Designing a Minibinder for Aspartate 1-Decarboxylase

The target was aspartate 1-decarboxylase from Pseudomonadota, the enzyme that converts aspartate to beta-alanine. The site was a highly charged patch of strands and loops with a short stretch of helix.

Target sequence: MQLNMLKGKLHQARVTQTELEYEGSCAIDLDLLEAVGIHEYEQIHVYNIENGERFVTYAIIGERGSRMISMNGAAAHKCNEGDRVIICAYAGVPESELGEFQPRLAYLDADNRITQRRGSIPLQVA

Starting binder, 77 residues: LAELRRELAELKAELERRFAARRAFVAQKKAENGGLLEIDRGSPAHRAYKASKAISRRIIRRIYQLEREIEELERQQ

The predicted pose of the binder on its target:
């Protein structure tokens, strides 16, 4: 069985720009993309913590070291600058390979610096 | 070094004020247009909106430059 698994996540990335009149996409600092294994033109899911919006777009390369997260085109309707978002990519993984599978997780501060990297999410405690 | 850190803090605060102001403007425009952000192209409001975004981008780049300068000076100590 092929499972659709979380491959990479930028946790609480901060939107730095919205560009309604730019071609639809999400531009992300290449350092951040590389940290979580997201490639140029790869489909990404964006979850906006501030307003509850969820949408799908694709990644394009932002200037390395810029800490840029730009919501372009229609995505600009769903985000404001300063919003915290969760950016996820998913991949098909054969069930037989789950034992070796790990997502690449990066946790960001308000300046989009990586503060922690993980290969799993800790048990949620009630 | 203290002067650079003060300038950095001021720029970050200014950026936050500009984000907040633009968020309010966007909310107003969405309320006027059934939930969609629409600004008449070529209008004074559209030109002001684009100019304000350009200012924020320049502030962001200056913040990045200052952070690099501070890191370099800290390595020298």
């Amino acid at each position: 069985m092929q499972l659709n698994m979380l491959k990479g996540k930028l946790h609480q990335a901060r939107v730095t720009q919205t560009e309604l009149e730019y071609e639809g996409s999400c531009a992300i600092d290449l350092d951040l993309l590389e940290a979580v294994g997201i490639h140029e033109y790869e489909q990404i899911h964006v979850y906006n913590i501030e307003n509850g919006e969820r949408f799908v777009t694709y990644a394009i390369i932002g200037e390395r070291g810029s800490r840029m997260i730009s919501m372009n085109g229609a995505a600009a309707h769903k985000c404001n600058e300063g919003d915290r978002v969760i950016i996820c990519a998913y991949a098909g993984v054969p069930e037989s390979e789950l034992g070796e599978f790990q997502p690449r997780l990066a946790y960001l501060d308000a300046d989009n610096r990586i503060t922690q990297r993980r290969g799993s999410i800790p048990l949620q405690v009630a | 070094l203290a002067e650079l850190r003060r300038e950095l803090a001021e720029l970050k605060a200014e950026l936050e004020r500009r984000f907040a102001a633009r968020r309010a403007f966007v909310a107003q425009k969405k309320a006027e247009n059934g939930g969609l952000l629409e600004i008449d192209r070529g209008s004074p409001a559209h030109r002001a909106y684009k100019a304000s975004k350009a200012i924020s981008r320049r502030i962001i780049r200056r913040i990045y430059q200052l952070e690099r300068e501070i890191e370099e000076l800290e390595r020298q100590q």

All structures and binding effects were computed, and none was measured.

The binder met the site with two helices and the loop between them. On helix 1, F19 lay against target E81 and G82, flanked by E16, R22 and R23, which paired with target R14, E81 and D83 respectively. In the loop, L37 rested on target L20. Helix 2 ran along target T16 to E21 and reached toward target R67 and R113. Each candidate was built on the best design so far, called the working design, and compared with it. Residues below are the binder's unless marked as the target's.

The first candidate was K12H/R22F/R57Y: predicted binding went down sharply. K12, R22 and R57 had formed salt bridges with target D111, E81 and E19 respectively. The mutant could not be placed reliably, so its contacts were unknown. Removing positive charges that faced acidic residues was a likely cause, though no single mutation could be blamed.

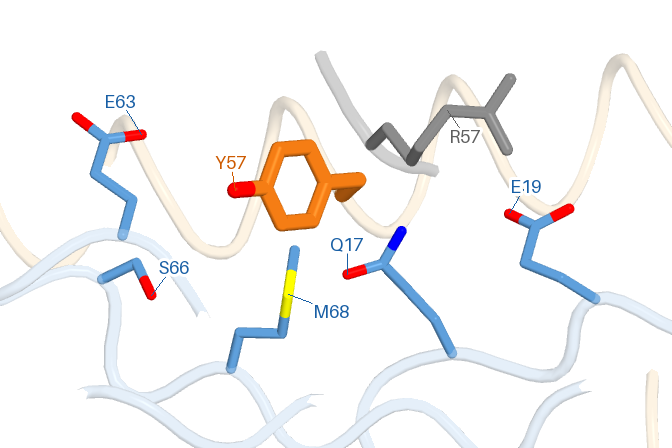
R57Y near target Q17, E19 and E63, with the old side chain gray, the new one orange and target residues blue. The close-ups each come from a single predicted structure, whose polar contacts are dashed; the description keeps to bonds found in a majority of the models.

F19W/I60Q was predicted to stabilize the complex. The larger W19 kept the packing against target E81 and G82 and extended it to target R14 and T16. I60 had rested on target T16, whereas Q60 hydrogen-bonded to that residue's backbone. The broader ring, the added amide or both could have helped. This became the working design.

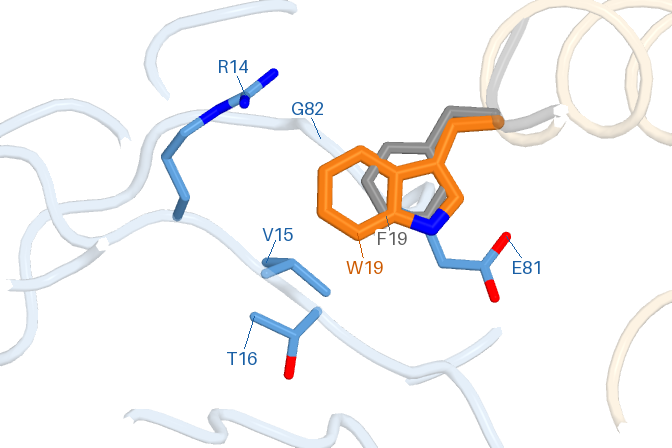
F19W beside target R14, T16, E81 and G82.

The short version for W19R/L37G was much worse predicted binding. W19 had spread over target R14, T16, E81 and G82, while L37 had touched target L20 and made a backbone hydrogen bond to target H77. No dependable pose emerged. Arginine probably replaced the broad ring poorly, and glycine may have cost both packing and loop rigidity.

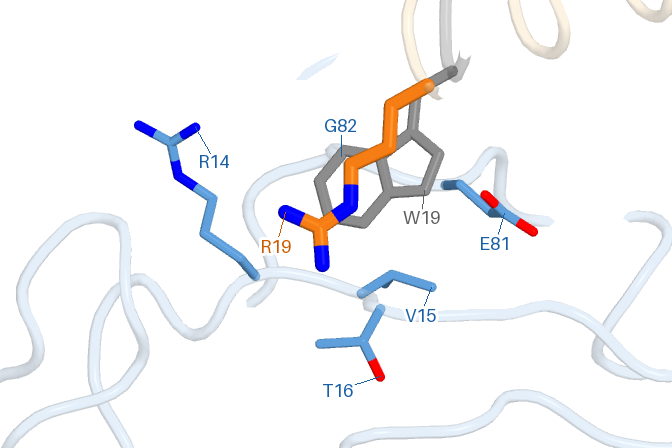
W19R beside target R14, T16, E81 and G82.

With H46Y/E67Q in place, the binder was expected to bind about the same. Y46 preserved the hydrogen bond from H46 to target E21. Q67 gave up the salt bridges to target R67 and R113 and only grazed target R67 and D111, but E71 picked up a bridge to target R67, perhaps compensating. Neither mutation was carried forward.

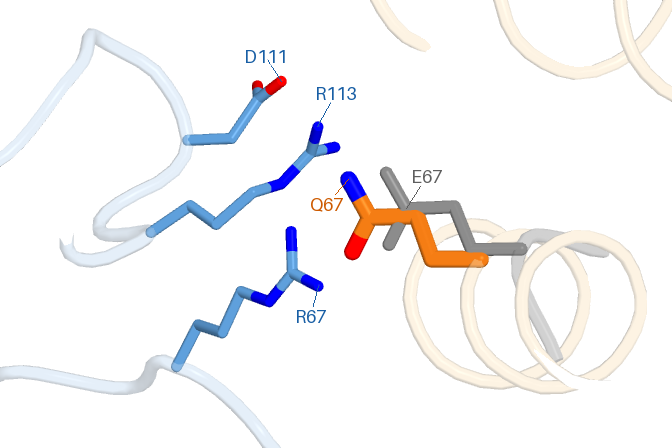
E67Q near target R67, D111 and R113.

For R23M/L37V, predicted binding fell steeply. R23 had packed against target N80, hydrogen-bonded to the backbone of target E81 and paired with target D83. L37 had engaged target L20 and H77. The new arrangement was uncertain, but methionine lacks arginine's charge and side-chain hydrogen-bond donors, and the shorter valine may have reached less far.

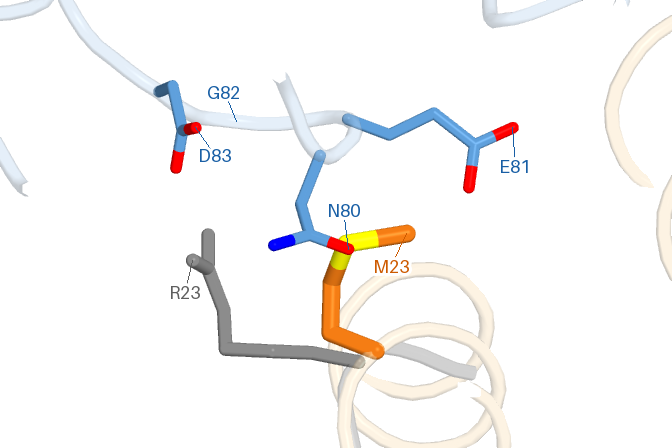
R23M, overlaid on the earlier design's pose, near target N80, E81 and D83.

The computed outcome of R22L/D40E was a far less stable complex. R22 had both lain against target E81 and paired with its charge, whereas D40 in the loop had no lasting contact. With no trustworthy pose to inspect, the lost salt bridge was the simplest suspect, although D40E could not be cleared.

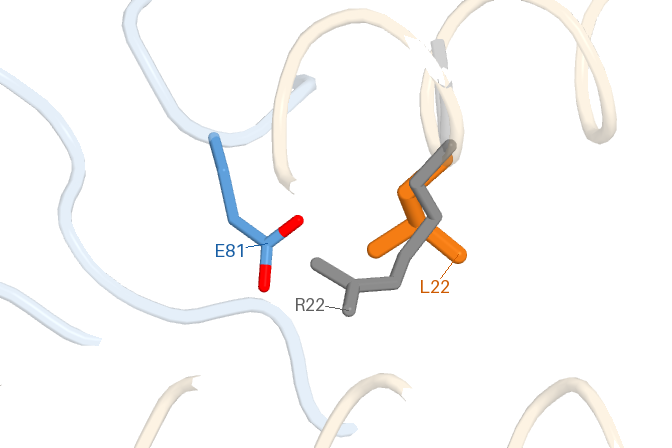
R22L, overlaid on the earlier design's pose, beside target E81.

In short, L36S/K53R was predicted to bind much worse. K53 had hydrogen-bonded to the backbone and side chain of target T18 while bridging to target E81. R53 paired with target E19 instead, and S36 lost a faint contact with target H77. Y49 gained packing on target L20, but R22 lost its packing and Q60 its hydrogen bond. Arginine's broad head may have fitted poorly where lysine's compact tip sat, despite having the same charge.

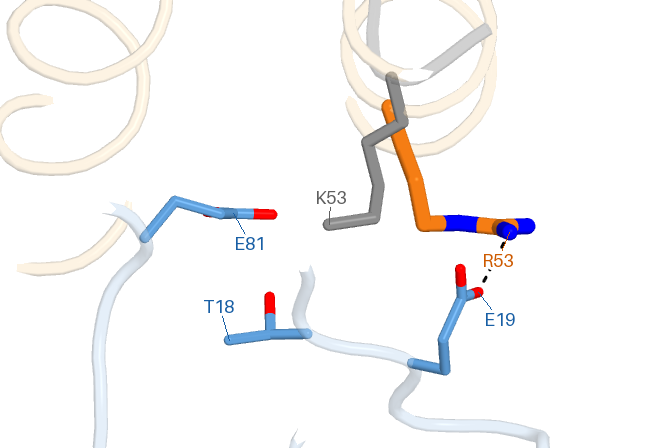
K53R among target T18, E19 and E81.

Carrying K12L/L37Q, the binder was predicted to hold the target far more weakly. K12 had paired with target D111, though close to the positive target R113, and L37 had contacted target L20 and H77. The mutant's position was unresolved. Any relief of repulsion was apparently outweighed by losing the bridge, making position 37 polar, or both.

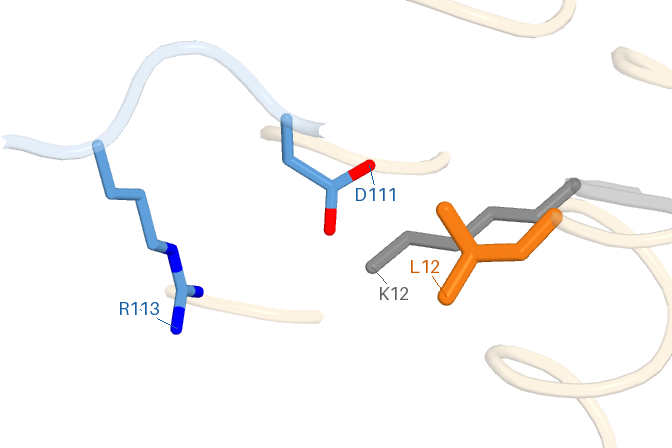
K12L near target D111 and R113.

With K50Y/Y64Q, predicted binding went up. On helix 2, Y50 packed against target E21, where K50 had made a salt bridge. Y64 had lain on target G65 and S66, while Q64 kept the contact with target S66 and hydrogen-bonded to its backbone. E71 also gained a bridge to target R113. An amide may have suited this loop backbone, although its effect was not isolated. Both mutations joined the working design.

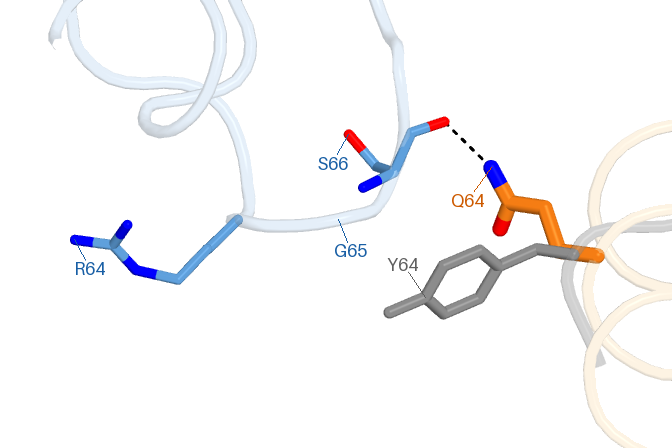
Y64Q beside target R64, G65 and S66.

The modelled outcome of R6A/K29I/L37I was a more stable complex. Positions 6 and 29 on helix 1 made no persistent target contact before or after. By this stage L37 retained only its backbone hydrogen bond to target H77. I37 kept that bond and packed against target L20 and H77, suggesting a better fit for the beta-branched side chain, though the helix mutations might have helped indirectly. All three were carried forward.

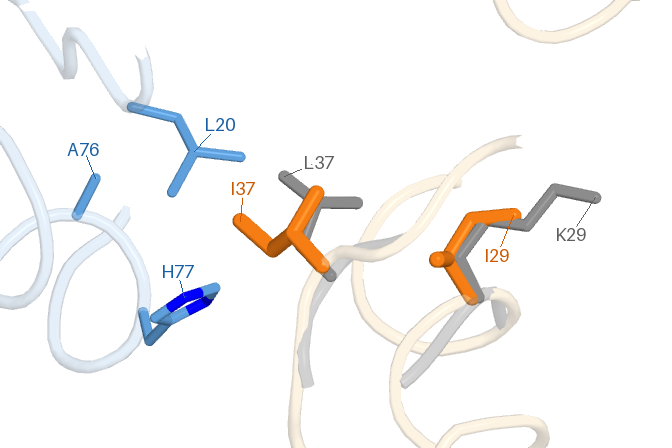
L37I and K29I, shown with target L20, A76 and H77.

For R22K/V26L/R57Y, the short version was that binding was predicted to be much weaker. R22 and R57 had paired with target E81 and E19 respectively, and V26 had just brushed target N80. No reliable placement followed. R57Y again removed a charge facing an acid, but lysine might also have replaced R22 poorly, or leucine crowded position 26.

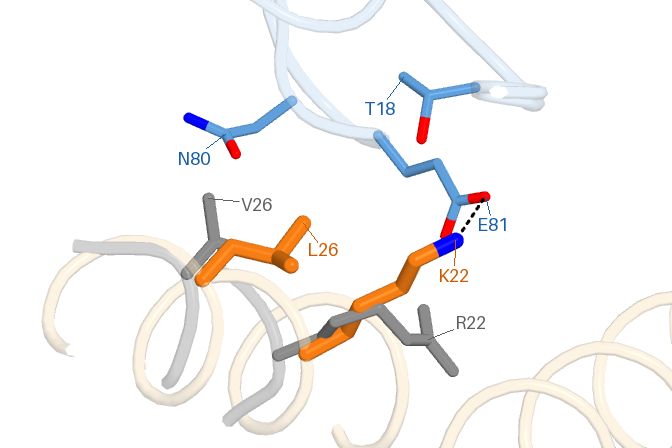
R22K and V26L near target T18, N80 and E81.

With I37L/H46E/Q60I in place, the binder was expected to bind far worse. L37 kept only the backbone bond to target H77, and I60 merely grazed target T16, to which Q60 had hydrogen-bonded. Neither H46 nor E46 held a steady contact. Packing also disappeared between W19 and target T16, R22 and target E81, and K30 and target H77. The two reversions supported the value of I37 and Q60, although the added negative charge could have contributed.

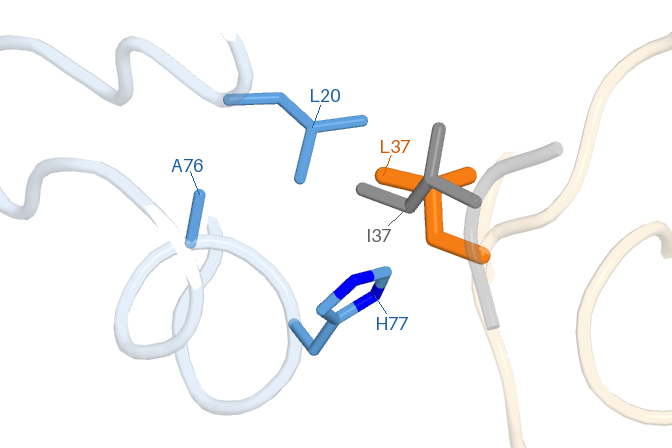
I37L beside target L20, A76 and H77.

For K12H/R23I/L36R, computed binding dropped a long way. K12 had bridged to target D111, R23 had engaged target N80 and D83, and L36 now rested on target H77 in the working design. The mutant's contacts could not be established. Plausibly it suffered from removing charges that had partners and adding one where a nonpolar side chain had packed.

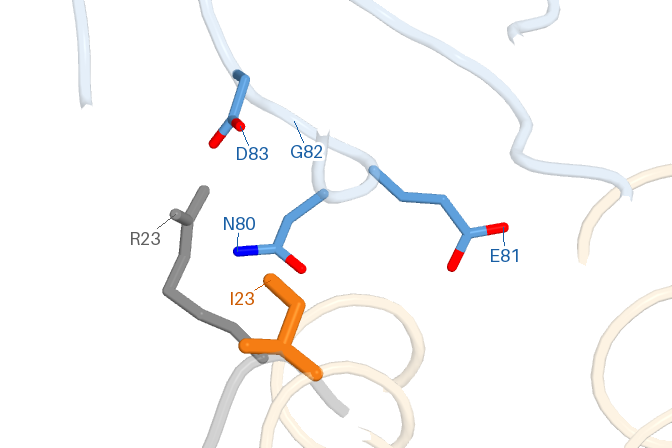
R23I near target N80, E81 and D83.

E16R/Q60E/Q64R was predicted to destabilize the complex greatly. E16 had paired with target R14, whereas R16 only skimmed target D111. E60 lost the hydrogen bond to the backbone of target T16, scarcely touching target T16 and Q17. R64 lay against target S66 without glutamine's hydrogen bond. Glutamate resembles glutamine in shape but cannot normally donate a side-chain hydrogen bond, which may explain the lost contact at position 60.

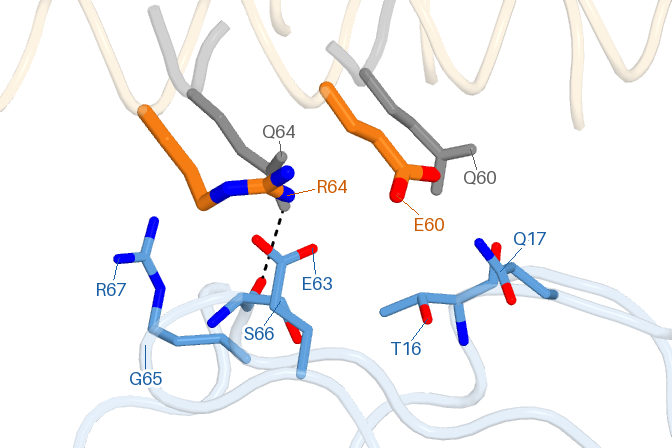
Q64R and Q60E near target T16, Q17 and S66.

Put briefly, Y49V/R57Q was expected to bind far worse. Y49 had made only glancing contact with target T18, while R57 had paired with target E19. The mutant found no convincing pose. Every candidate lacking R57 had fared badly, suggesting that its charge mattered, though each carried other mutations too.

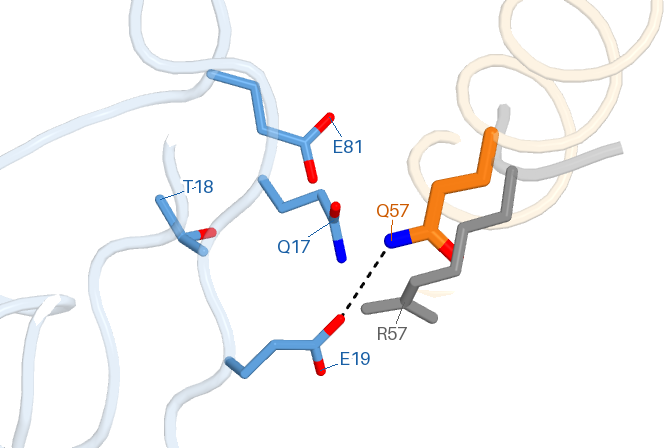
R57Q near target Q17, T18 and E19.

Given E16R/L36G/Q60E, the binder was predicted to bind much more weakly. R16 sat near the like charge of target R14, the former partner of E16. G36 lost the packing on target H77, and E60 again traded a hydrogen bond for faint contacts with target T16 and Q17. H46 gained a hydrogen bond to target E21, but E67 neared the negative target D111, R22 and K30 lost packing, and I37 lost its backbone bond. Repulsion and a looser loop could both have contributed.

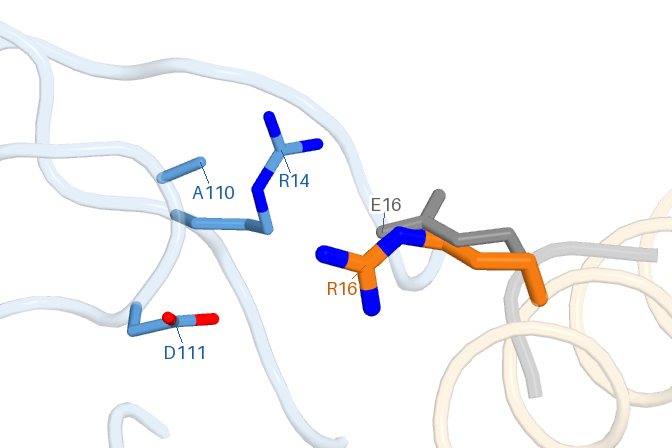
E16R near target R14, A110 and D111.

The best design overall carried R6A/F19W/K29I/L37I/K50Y/I60Q/Y64Q. Its interface was modelled with confidence, and its predicted binding was far better than that of the starting binder.

Final sequence: LAELRAELAELKAELERRWAARRAFVAQIKAENGGLIEIDRGSPAHRAYYASKAISRRIQRRIQQLEREIEELERQQ

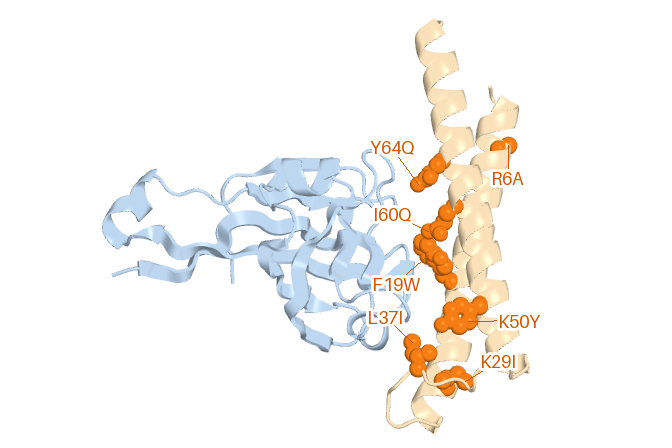
The final complex, with the target pale blue, the binder pale orange and side chains that differ from the start as orange spheres.

The predictions favored a binder that matched this site's charges. On helix 1, that meant positive K12, R22 and R23 facing target D111, E81 and D83, and negative E16 facing target R14. On helix 2, it meant lysine at 53 for target T18 and E81, and arginine at 57 for target E19. Around these, they favored a broad aromatic at 19 over target T16, E81 and G82, nonpolar L36 and I37 against target H77, with I37 also reaching target L20, and glutamines at 60 and 64 for the backbone of target T16 and S66. Positions 46 and 67 tolerated a joint change to tyrosine and glutamine.

Because mutations always came in groups, these preferences remained inferences. The changes to avoid, as far as the predictions went, were removing or reversing the key paired charges, enlarging K53 to arginine, putting glycine or polar side chains at 36 and 37, and replacing the backbone-binding glutamines with charged residues.